The nanobody in this example covers a face of peptide methionine sulfoxide reductase from Alphaproteobacteria that is built from beta strands and bordered by loops. The strands expose aromatic and aliphatic side chains among polar ones, while the loops contribute several charges. All structures and outcomes described here are computed predictions, and none has been measured in an experiment.

Target sequence: MSVKSPTAFEEALAQLNDGHQEGDFNGRRWGATVHRSKDGRRVWLLAEQLGGREIVSFNLYRTNDSGSVLMPCEMSSEKVVEFVLHFRPDA

Starting nanobody sequence: QLQLVESGGGLVQAGGSLRLSCTASGSTDYSGWFRQGPGKEREFVAVIFTDDGAAYYVDSVKGRFTISRDNAKNTLYLQMNSLKSEDTAVYYCAAMQPPGGTSHQYWGKGTRVTVSS

Predicted starting complex, target first:
């Protein structure tokens, strides 16, 4: 089970730059906005399906011991993780 | 429960300007604007983050729209300049309030903007 490890999630999230980007997720066009606090301890993501109604949103709080607290916005943690792992922003 | 009240919509000629407002009943982590045009699904327009005031826009409005926030009044603004017919939509205010545990996203009822040619 290598694809869903905490390391894989963190590596995928690190590849998403701050700002609004368009890309692909599950064969559909999406927009995603990522913002990181200046101290690096908080990450926000807000994403929306272009031409549809699906939204992915979460807060993430980093702890001092390399842990994180993921807070999905009215959706499952699994959905948030799948989005971050498989969203492919345009080059 | 966070309440969001939009205002400022109306009819304007292409090339014109409008400013939308959204007053929130409490503090937010971020707030922003979505819009739904005729025959279209809702789309992202702009968002501003409370921690440092960072603002982000969909490409189609960059350079024309400016999002801002008055933290003392809990009021979000969208200044829309150089309006085009494609900007015709109902504009929705959205915000996220970070309670302990699960985050919640709130939406206003929308304000209509019509850009005439």
């Amino acid at each position: 089970m290598s694809v869903k490890s905490p390391t894989a999630f963190e590596e995928a999230l690190a590849q998403l730059n701050d700002g609004h980007q368009e890309g692909d997720f599950n064969g559909r066009r999406w927009g995603a906005t990522v913002h990181r606090s200046k101290d690096g301890r908080r990450v926000w993501l807000l994403a929306e399906q272009l031409g549809g109604r699906e939204i992915v949103s979460f807060n993430l709080y980093r702890t001092n011991d390399s842990g994180s607290v993921l807070m999905p916005c009215e959706m499952s943690s699994e959905k948030v993780v799948e989005f971050v792992l498989h969203f492919r922003p345009d080059a | 429960q966070l309440q969001l009240v939009e205002s400022g919509g109306g009819l304007v000629q292409a090339g014109g300007s409008l400013r939308l407002s959204c007053t929130a009943s409490g503090s937010t982590d971020y707030s922003g604007w979505f819009r739904q045009g005729p025959g279209k699904e809702r789309e992202f327009v702009a968002v501003i983050f409370t921690d440092d005031g960072a603002a982000y826009y969909v490409d189609s409005v960059k350079g024309r729209f400016t999002i801002s926030r008055d933290n003392a009044k809990n009021t979000l603004y969208l200044q829309m300049n150089s309006l085009k017919s494609e900007d015709t939509a109902v504009y929705y205010c959205a915000a996220m309030q970070p309670p302990g545990g699960t985050s919640h996203q709130y939406w206003g009822k929308g304000t209509r903007v019509t850009v005439s040619s």

Residues are numbered sequentially along each chain, without an antibody numbering scheme. Each trial makes one or more replacements in the incumbent, the best binder so far, and is judged against it. The starting nanobody is the first incumbent.

Trial 1 changes aspartate 51 to serine, and predicted binding is weaker. The aspartate hydrogen bonds to the target's His35 and rests against its Trp44. Serine loses the bond and only grazes the tryptophan, probably because it is too short to reach as far. The aspartate stays.

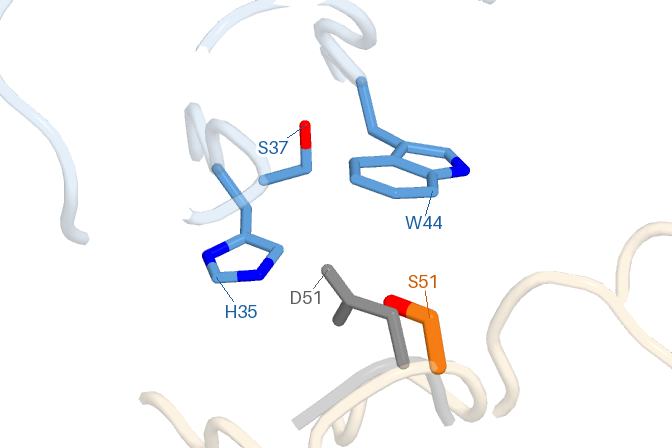
Aspartate 51 to serine near target His35, Ser37 and Trp44, with the old side chain gray, the new one orange and target residues blue. Throughout, dashed lines are the polar contacts of just the one model drawn; the text follows the consensus of the predictions, so the two can differ.

In trial 2, phenylalanine 49 to threonine is predicted to destabilize the complex greatly. The phenyl ring lies across target Thr33, His35 and Trp44, whereas threonine reaches only the histidine. Nearby contacts shift: binder Tyr30 and Val47 meet the tryptophan as Asp29 and Asp51 leave it, and Asp51 forms a salt bridge with target Arg42. These adjustments apparently cannot substitute for a broad ring, and the replacement is dropped.

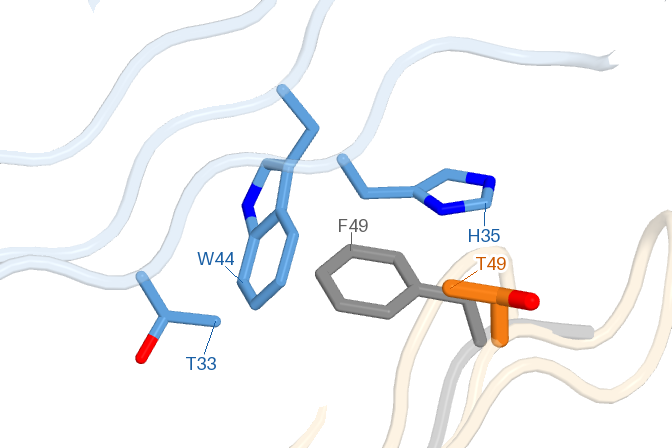
Phenylalanine 49 to threonine, beside target Thr33, His35 and Trp44.

Trial 3 combines aspartate 29 to glutamate, phenylalanine 49 to tryptophan and aspartate 52 to phenylalanine. By the model, this design is far less likely to bind. In the incumbent, Asp29 forms a salt bridge with target Arg42 and a hydrogen bond with target Trp44, while Phe49 and Asp52 both engage target His35. The larger replacements may crowd this patch, but the variant cannot be placed reliably, and no single change can be blamed.

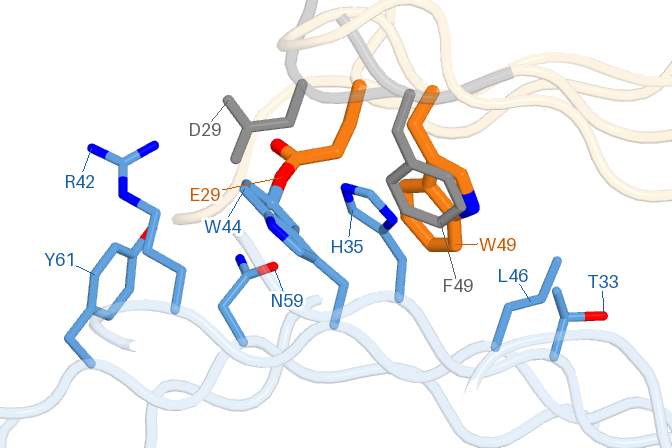
Phenylalanine 49 to tryptophan and aspartate 29 to glutamate, with target residues including His35, Arg42 and Trp44.

Trial 4 makes tyrosine 56 to asparagine, methionine 96 to tyrosine and serine 103 to aspartate together, and predicted binding is much weaker. The original tyrosine covers target Gly19, Thr33 and His35, the methionine meets target Asn59, and the serine touches target Cys73. Losing the ring at position 56 is a plausible cost, although no dependable structure emerges to separate the effects. The incumbent stands.

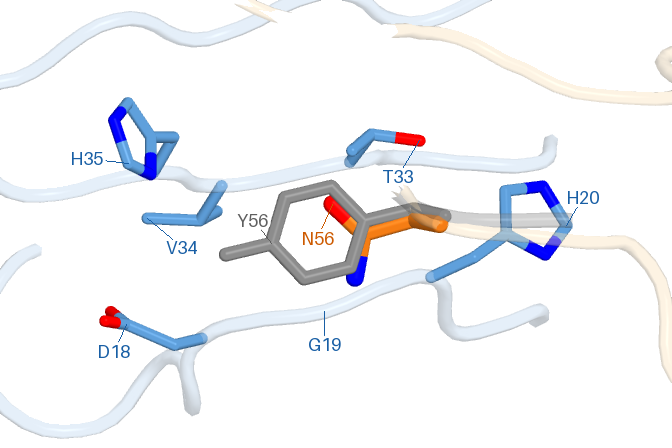
Tyrosine 56 to asparagine, with target residues including Gly19, Thr33 and His35.

With serine 103 to tyrosine, trial 5 leaves predicted binding about the same. The residue trades contact with target Cys73 for target Met71. Elsewhere, binder Asp52 reaches target Lys38 and binder Glu41 leaves target Gly52. The site seems to have room for a ring without rewarding one, so serine remains.

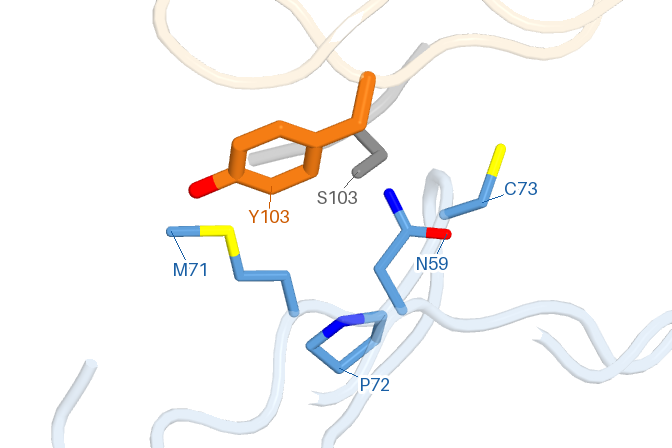
Serine 103 to tyrosine, beside target Asn59, Met71, Pro72 and Cys73.

Trial 6 changes phenylalanine 49 to glutamine, which makes the nanobody far less likely to bind, by the model. No trustworthy arrangement of the complex is found. Taken with the threonine result, this suggests that target Thr33, His35 and Trp44 prefer a flat, nonpolar partner to a polar one. Phenylalanine is kept.

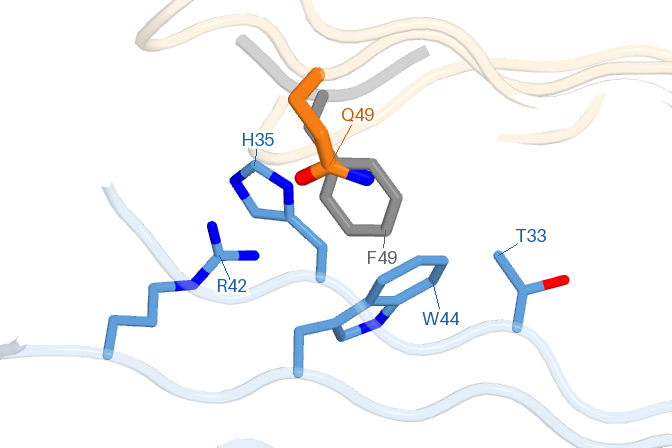
Phenylalanine 49 to glutamine, near target Thr33, His35, Arg42 and Trp44.

In trial 7, glutamine 105 to methionine is predicted to stabilize the complex. Glutamine lies against target Cys73, but methionine settles against target Leu46. A flexible, nonpolar side chain is a natural partner for leucine, and burying the pair probably accounts for the gain. The design with Met105 becomes the incumbent.

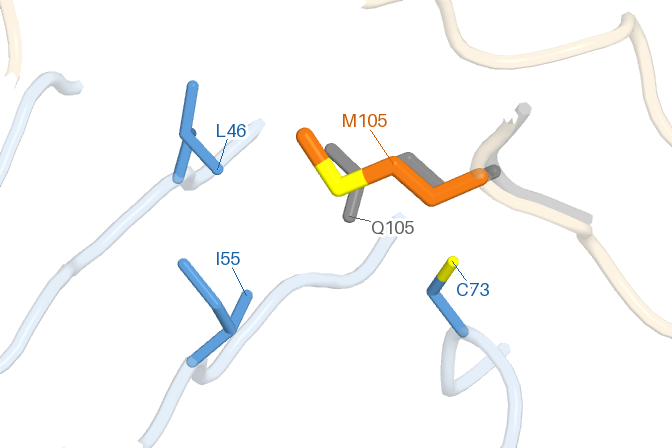
Glutamine 105 to methionine, among target Leu46, Ile55 and Cys73.

Trial 8 brings tyrosine 30 to leucine, alanine 54 to valine and serine 103 to isoleucine; predicted binding is weaker. Leucine meets target Trp44 but gives up the tyrosine's contact with target Leu46 and its hydrogen bond to target Ser57. Valine fits more closely against target His35. Isoleucine touches target Met71 and Cys73 but lacks the serine's hydrogen bonds to target Asn59 and the Glu74 backbone. Binder Phe34 and Phe44 also part from target Ile55 and Glu48, respectively. The new nonpolar contacts apparently fail to repay these losses, and the set is discarded.

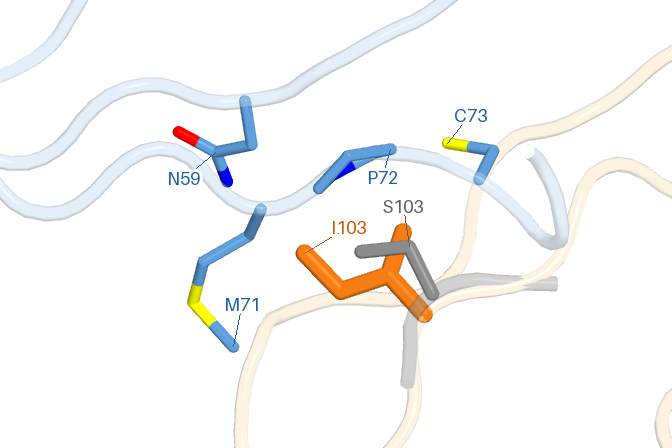
Serine 103 to isoleucine, beside target Asn59, Met71, Pro72 and Cys73.

Histidine 104 to serine, in trial 9, makes no appreciable difference to predicted binding. Either residue touches target Glu74 and hydrogen bonds to it, so the imidazole ring appears dispensable. The incumbent keeps its histidine.

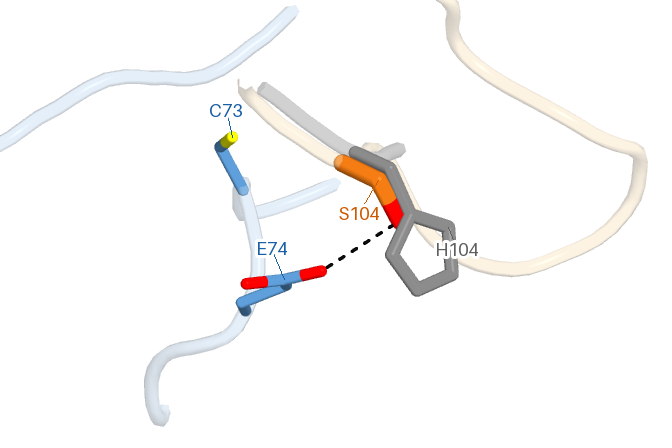
Histidine 104 to serine, next to target Cys73 and Glu74.

Trial 10 changes serine 103 to alanine, and the design is about as likely to bind as before, by the model. Alanine loses the hydrogen bonds to target Asn59 and Glu74 and only brushes the target from Met71 to Glu74. The contacts do not explain why this costs so little. The incumbent is unchanged.

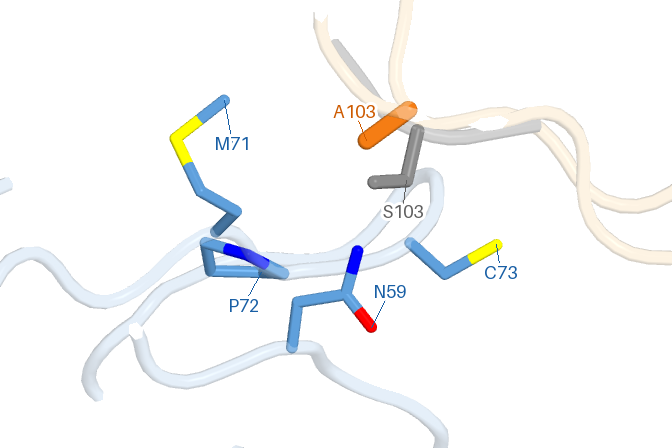
Serine 103 to alanine, near target Asn59, Met71, Pro72 and Cys73.

Trial 11 joins aspartate 51 to serine, tyrosine 56 to serine and methionine 105 to leucine, a set predicted to destabilize the complex severely. Binder Ser51 again loses the bond to target His35. Binder Ser56 keeps contact with target Gly19 but no longer reaches Thr33 or His35. Leucine meets target Ile55 instead of Leu46, while binder Phe34 loses that isoleucine. The first replacement is unfavorable alone, and further uncovering the histidine probably adds to the damage. None is retained.

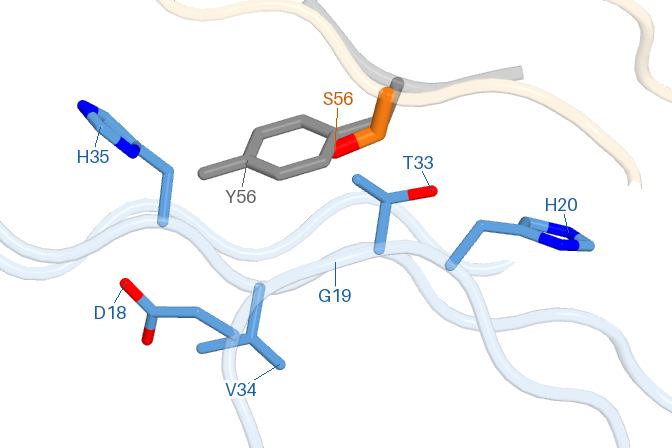
Tyrosine 56 to serine, with target residues including Gly19, Thr33 and His35.

In trial 12 the replacement is tyrosine 56 to arginine, and predicted binding is far weaker. Tyrosine offers a ring to target Gly19, Thr33 and His35, along with a hydrogen bond to the histidine. A flexible, charged chain may imitate this poorly, but the variant's position is too uncertain to show how. Tyrosine stays.

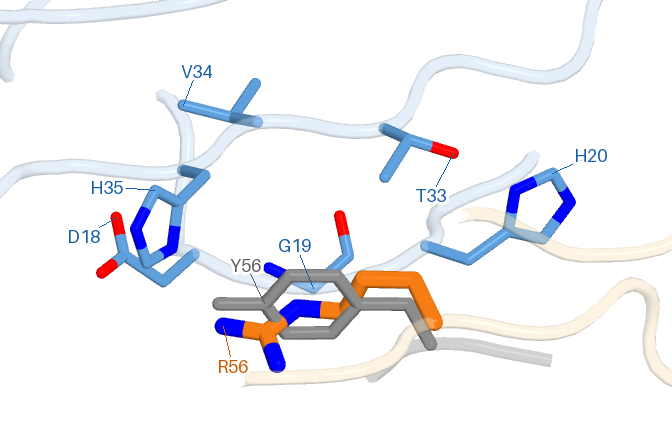
Tyrosine 56 to arginine, with target residues including Asp18, Gly19, Thr33 and His35.

Trial 13 combines proline 99 to valine, serine 103 to alanine and histidine 104 to serine. By the model, the result is more likely to bind. Proline lies against target Tyr61 and Met71, whereas valine has no lasting partner. Alanine loses the bond to target Asn59 but keeps contact with target Cys73 and a backbone hydrogen bond to target Glu74, which the new serine also engages. Binder Asp29 loses its salt bridge to target Arg42.

These contacts do not account for the improvement. The replacements at 103 and 104 are each neutral alone, so removing proline may let the loop settle better, though a joint effect is also possible. All three pass into the new incumbent, alongside Met105.

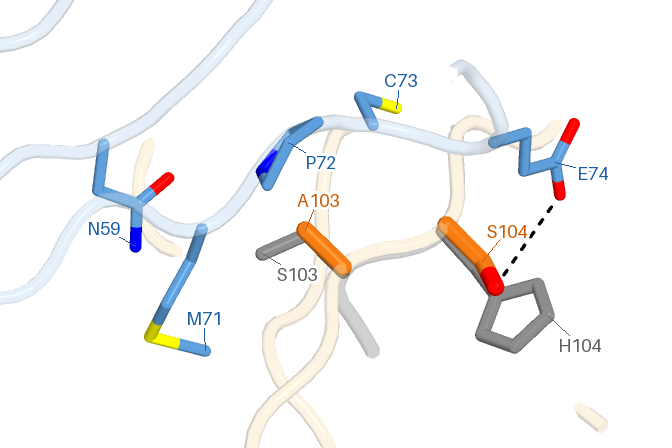
Serine 103 to alanine and histidine 104 to serine, with target residues including Asn59, Cys73 and Glu74.

Trial 14 applies tyrosine 56 to arginine to this new incumbent, and predicted binding is again much weaker. Arginine forms a salt bridge with target Asp18 and preserves the contacts with target Thr33 and His35, including the hydrogen bond, but leaves Gly19. Binder Asp29 shifts from target Trp44 and Asn59 to Tyr61, while binder Tyr30 takes over at the tryptophan. The added charge pair seems worth less than the ring and the arrangement that accompanies it. Arginine is rejected.

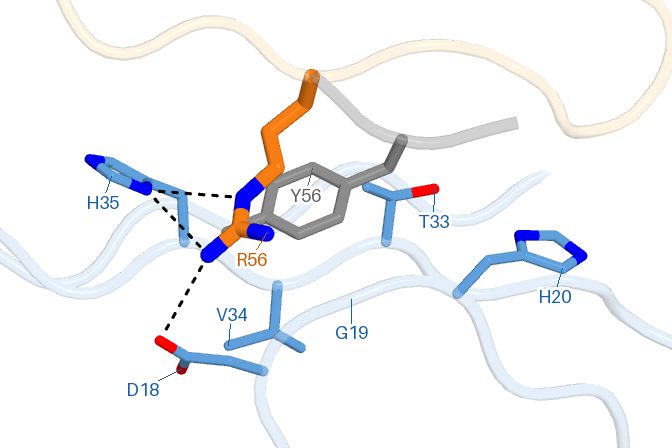
Tyrosine 56 to arginine, facing target residues including Asp18, Thr33 and His35.

Proline 98 to threonine, in trial 15, is predicted to stabilize the complex. Proline only skims target Asn59, Tyr61 and Met71, whereas threonine hydrogen bonds to the asparagine. Binder Met96 moves from that asparagine to target Cys73, binder Ser104 loses its hydrogen bond to target Glu74, and binder Met105 leaves target Leu46. Giving the asparagine a polar partner, perhaps helped by a freer backbone, appears to outweigh these losses. Thr98 is carried forward.

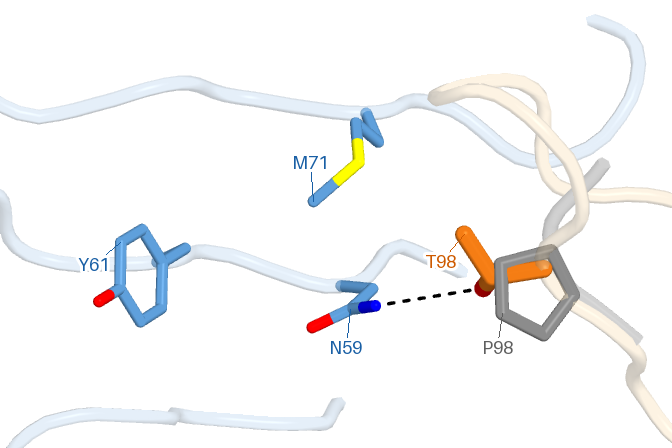
Proline 98 to threonine, beside target Asn59, Tyr61 and Met71.

Trial 16 changes aspartate 29 to methionine, leaving the design far less likely to bind, by the model. Methionine still leans on target Trp44 but does not reproduce the aspartate's hydrogen bonds to it and to target Asn59. Binder Thr98 also loses its bond to the asparagine, and binder Met96 returns there from target Cys73. Nonpolar contact alone seems insufficient, so aspartate remains.

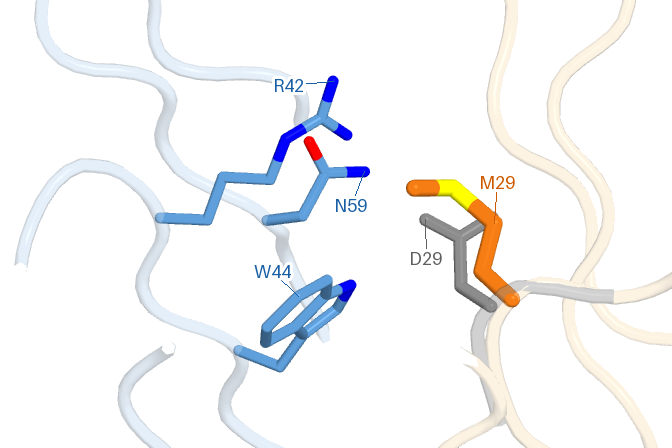
Aspartate 29 to methionine, near target Arg42, Trp44 and Asn59.

In trial 17, aspartate 29 to proline makes predicted binding far weaker. Proline has no persistent contact with the target, and the bond between binder Thr98 and target Asn59 again disappears. Binder Tyr30 moves from target Leu46 to Trp44, and binder Phe49 leaves target Thr33, although binder Ser104 regains its bond to target Glu74. As with methionine, the likely cost is the broken polar network. The incumbent holds.

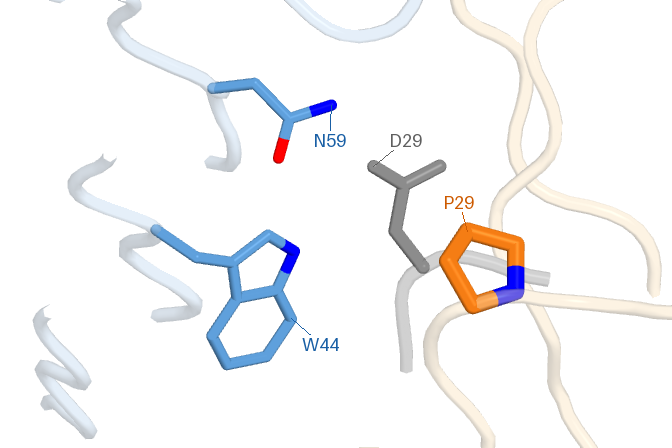
Aspartate 29 to proline, next to target Trp44 and Asn59.

Trial 18 combines valine 47 to glutamine, phenylalanine 49 to histidine and alanine 103 to tyrosine, which together are predicted to destabilize the complex greatly. Glutamine keeps contact with target Thr33 but exchanges Leu46 for Trp44, while histidine holds target His35 and Trp44 but loses Thr33. Tyrosine spreads over target Phe58, Asn59, Met71 and Cys73 and hydrogen bonds to Trp44, but the backbone bond to target Glu74 is gone. Binder Asp29 also loses its hold on the tryptophan and asparagine. That disruption may matter, although the replacements cannot be judged separately, and none is adopted.

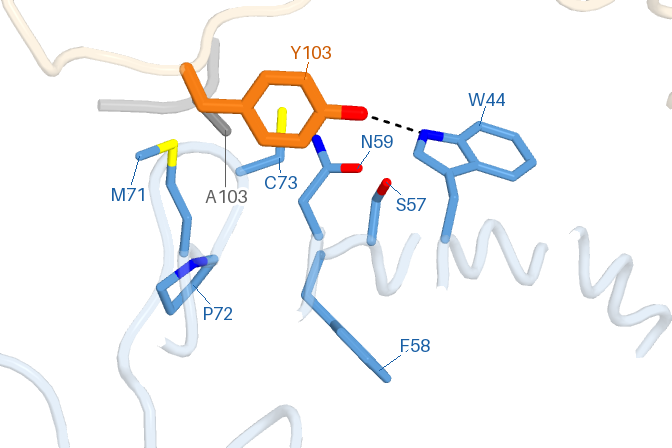
Alanine 103 to tyrosine, with target residues including Trp44, Phe58, Asn59, Met71 and Cys73.

The best design overall is the incumbent from trial 15, whose predicted binding is far stronger than that of the starting nanobody. It carries proline 98 to threonine, proline 99 to valine, serine 103 to alanine, histidine 104 to serine and glutamine 105 to methionine, and its interface is modelled with confidence.

Final nanobody sequence: QLQLVESGGGLVQAGGSLRLSCTASGSTDYSGWFRQGPGKEREFVAVIFTDDGAAYYVDSVKGRFTISRDNAKNTLYLQMNSLKSEDTAVYYCAAMQTVGGTASMYWGKGTRVTVSS

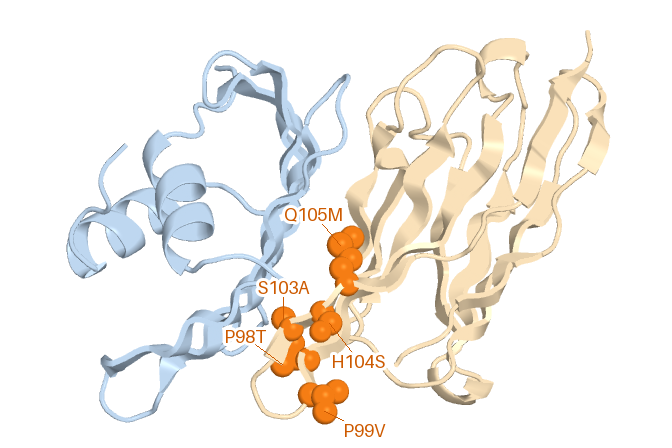
The whole final complex, with the target pale blue, the binder pale orange and the side chains that differ from the start as orange spheres.

On this target, the predictions favor aromatic cover over the strand that bears Thr33 and His35, supplied by phenylalanine at binder position 49 and tyrosine at 56. They also favor short hydrogen bond acceptors nearby: aspartate at 51 for target His35, and aspartate at 29 for target Trp44 and Asn59. Binder Tyr30, Phe34, Val47 and Trp107 cover the patch formed by target Leu46 and Ile55, and binder Glu41 pairs with target Arg53, although no trial isolates their contributions.

The predicted gains come from the binder's third antigen-binding loop. Threonine at 98 is favored as a partner for target Asn59, and methionine is preferred to glutamine at 105, though in the final complex it engages target Glu74 through a backbone hydrogen bond and no longer rests on Leu46. Valine at 99, alanine at 103 and serine at 104 are favored as a set, with the latter two positions tolerating more than one side chain.

The predictions argue against exchanging the rings at 49 and 56 for small, polar or charged side chains, shortening the aspartate at 51, or removing the hydrogen bonds at 29. A new salt bridge or a broader contact appears to be poor compensation when it disturbs these anchors.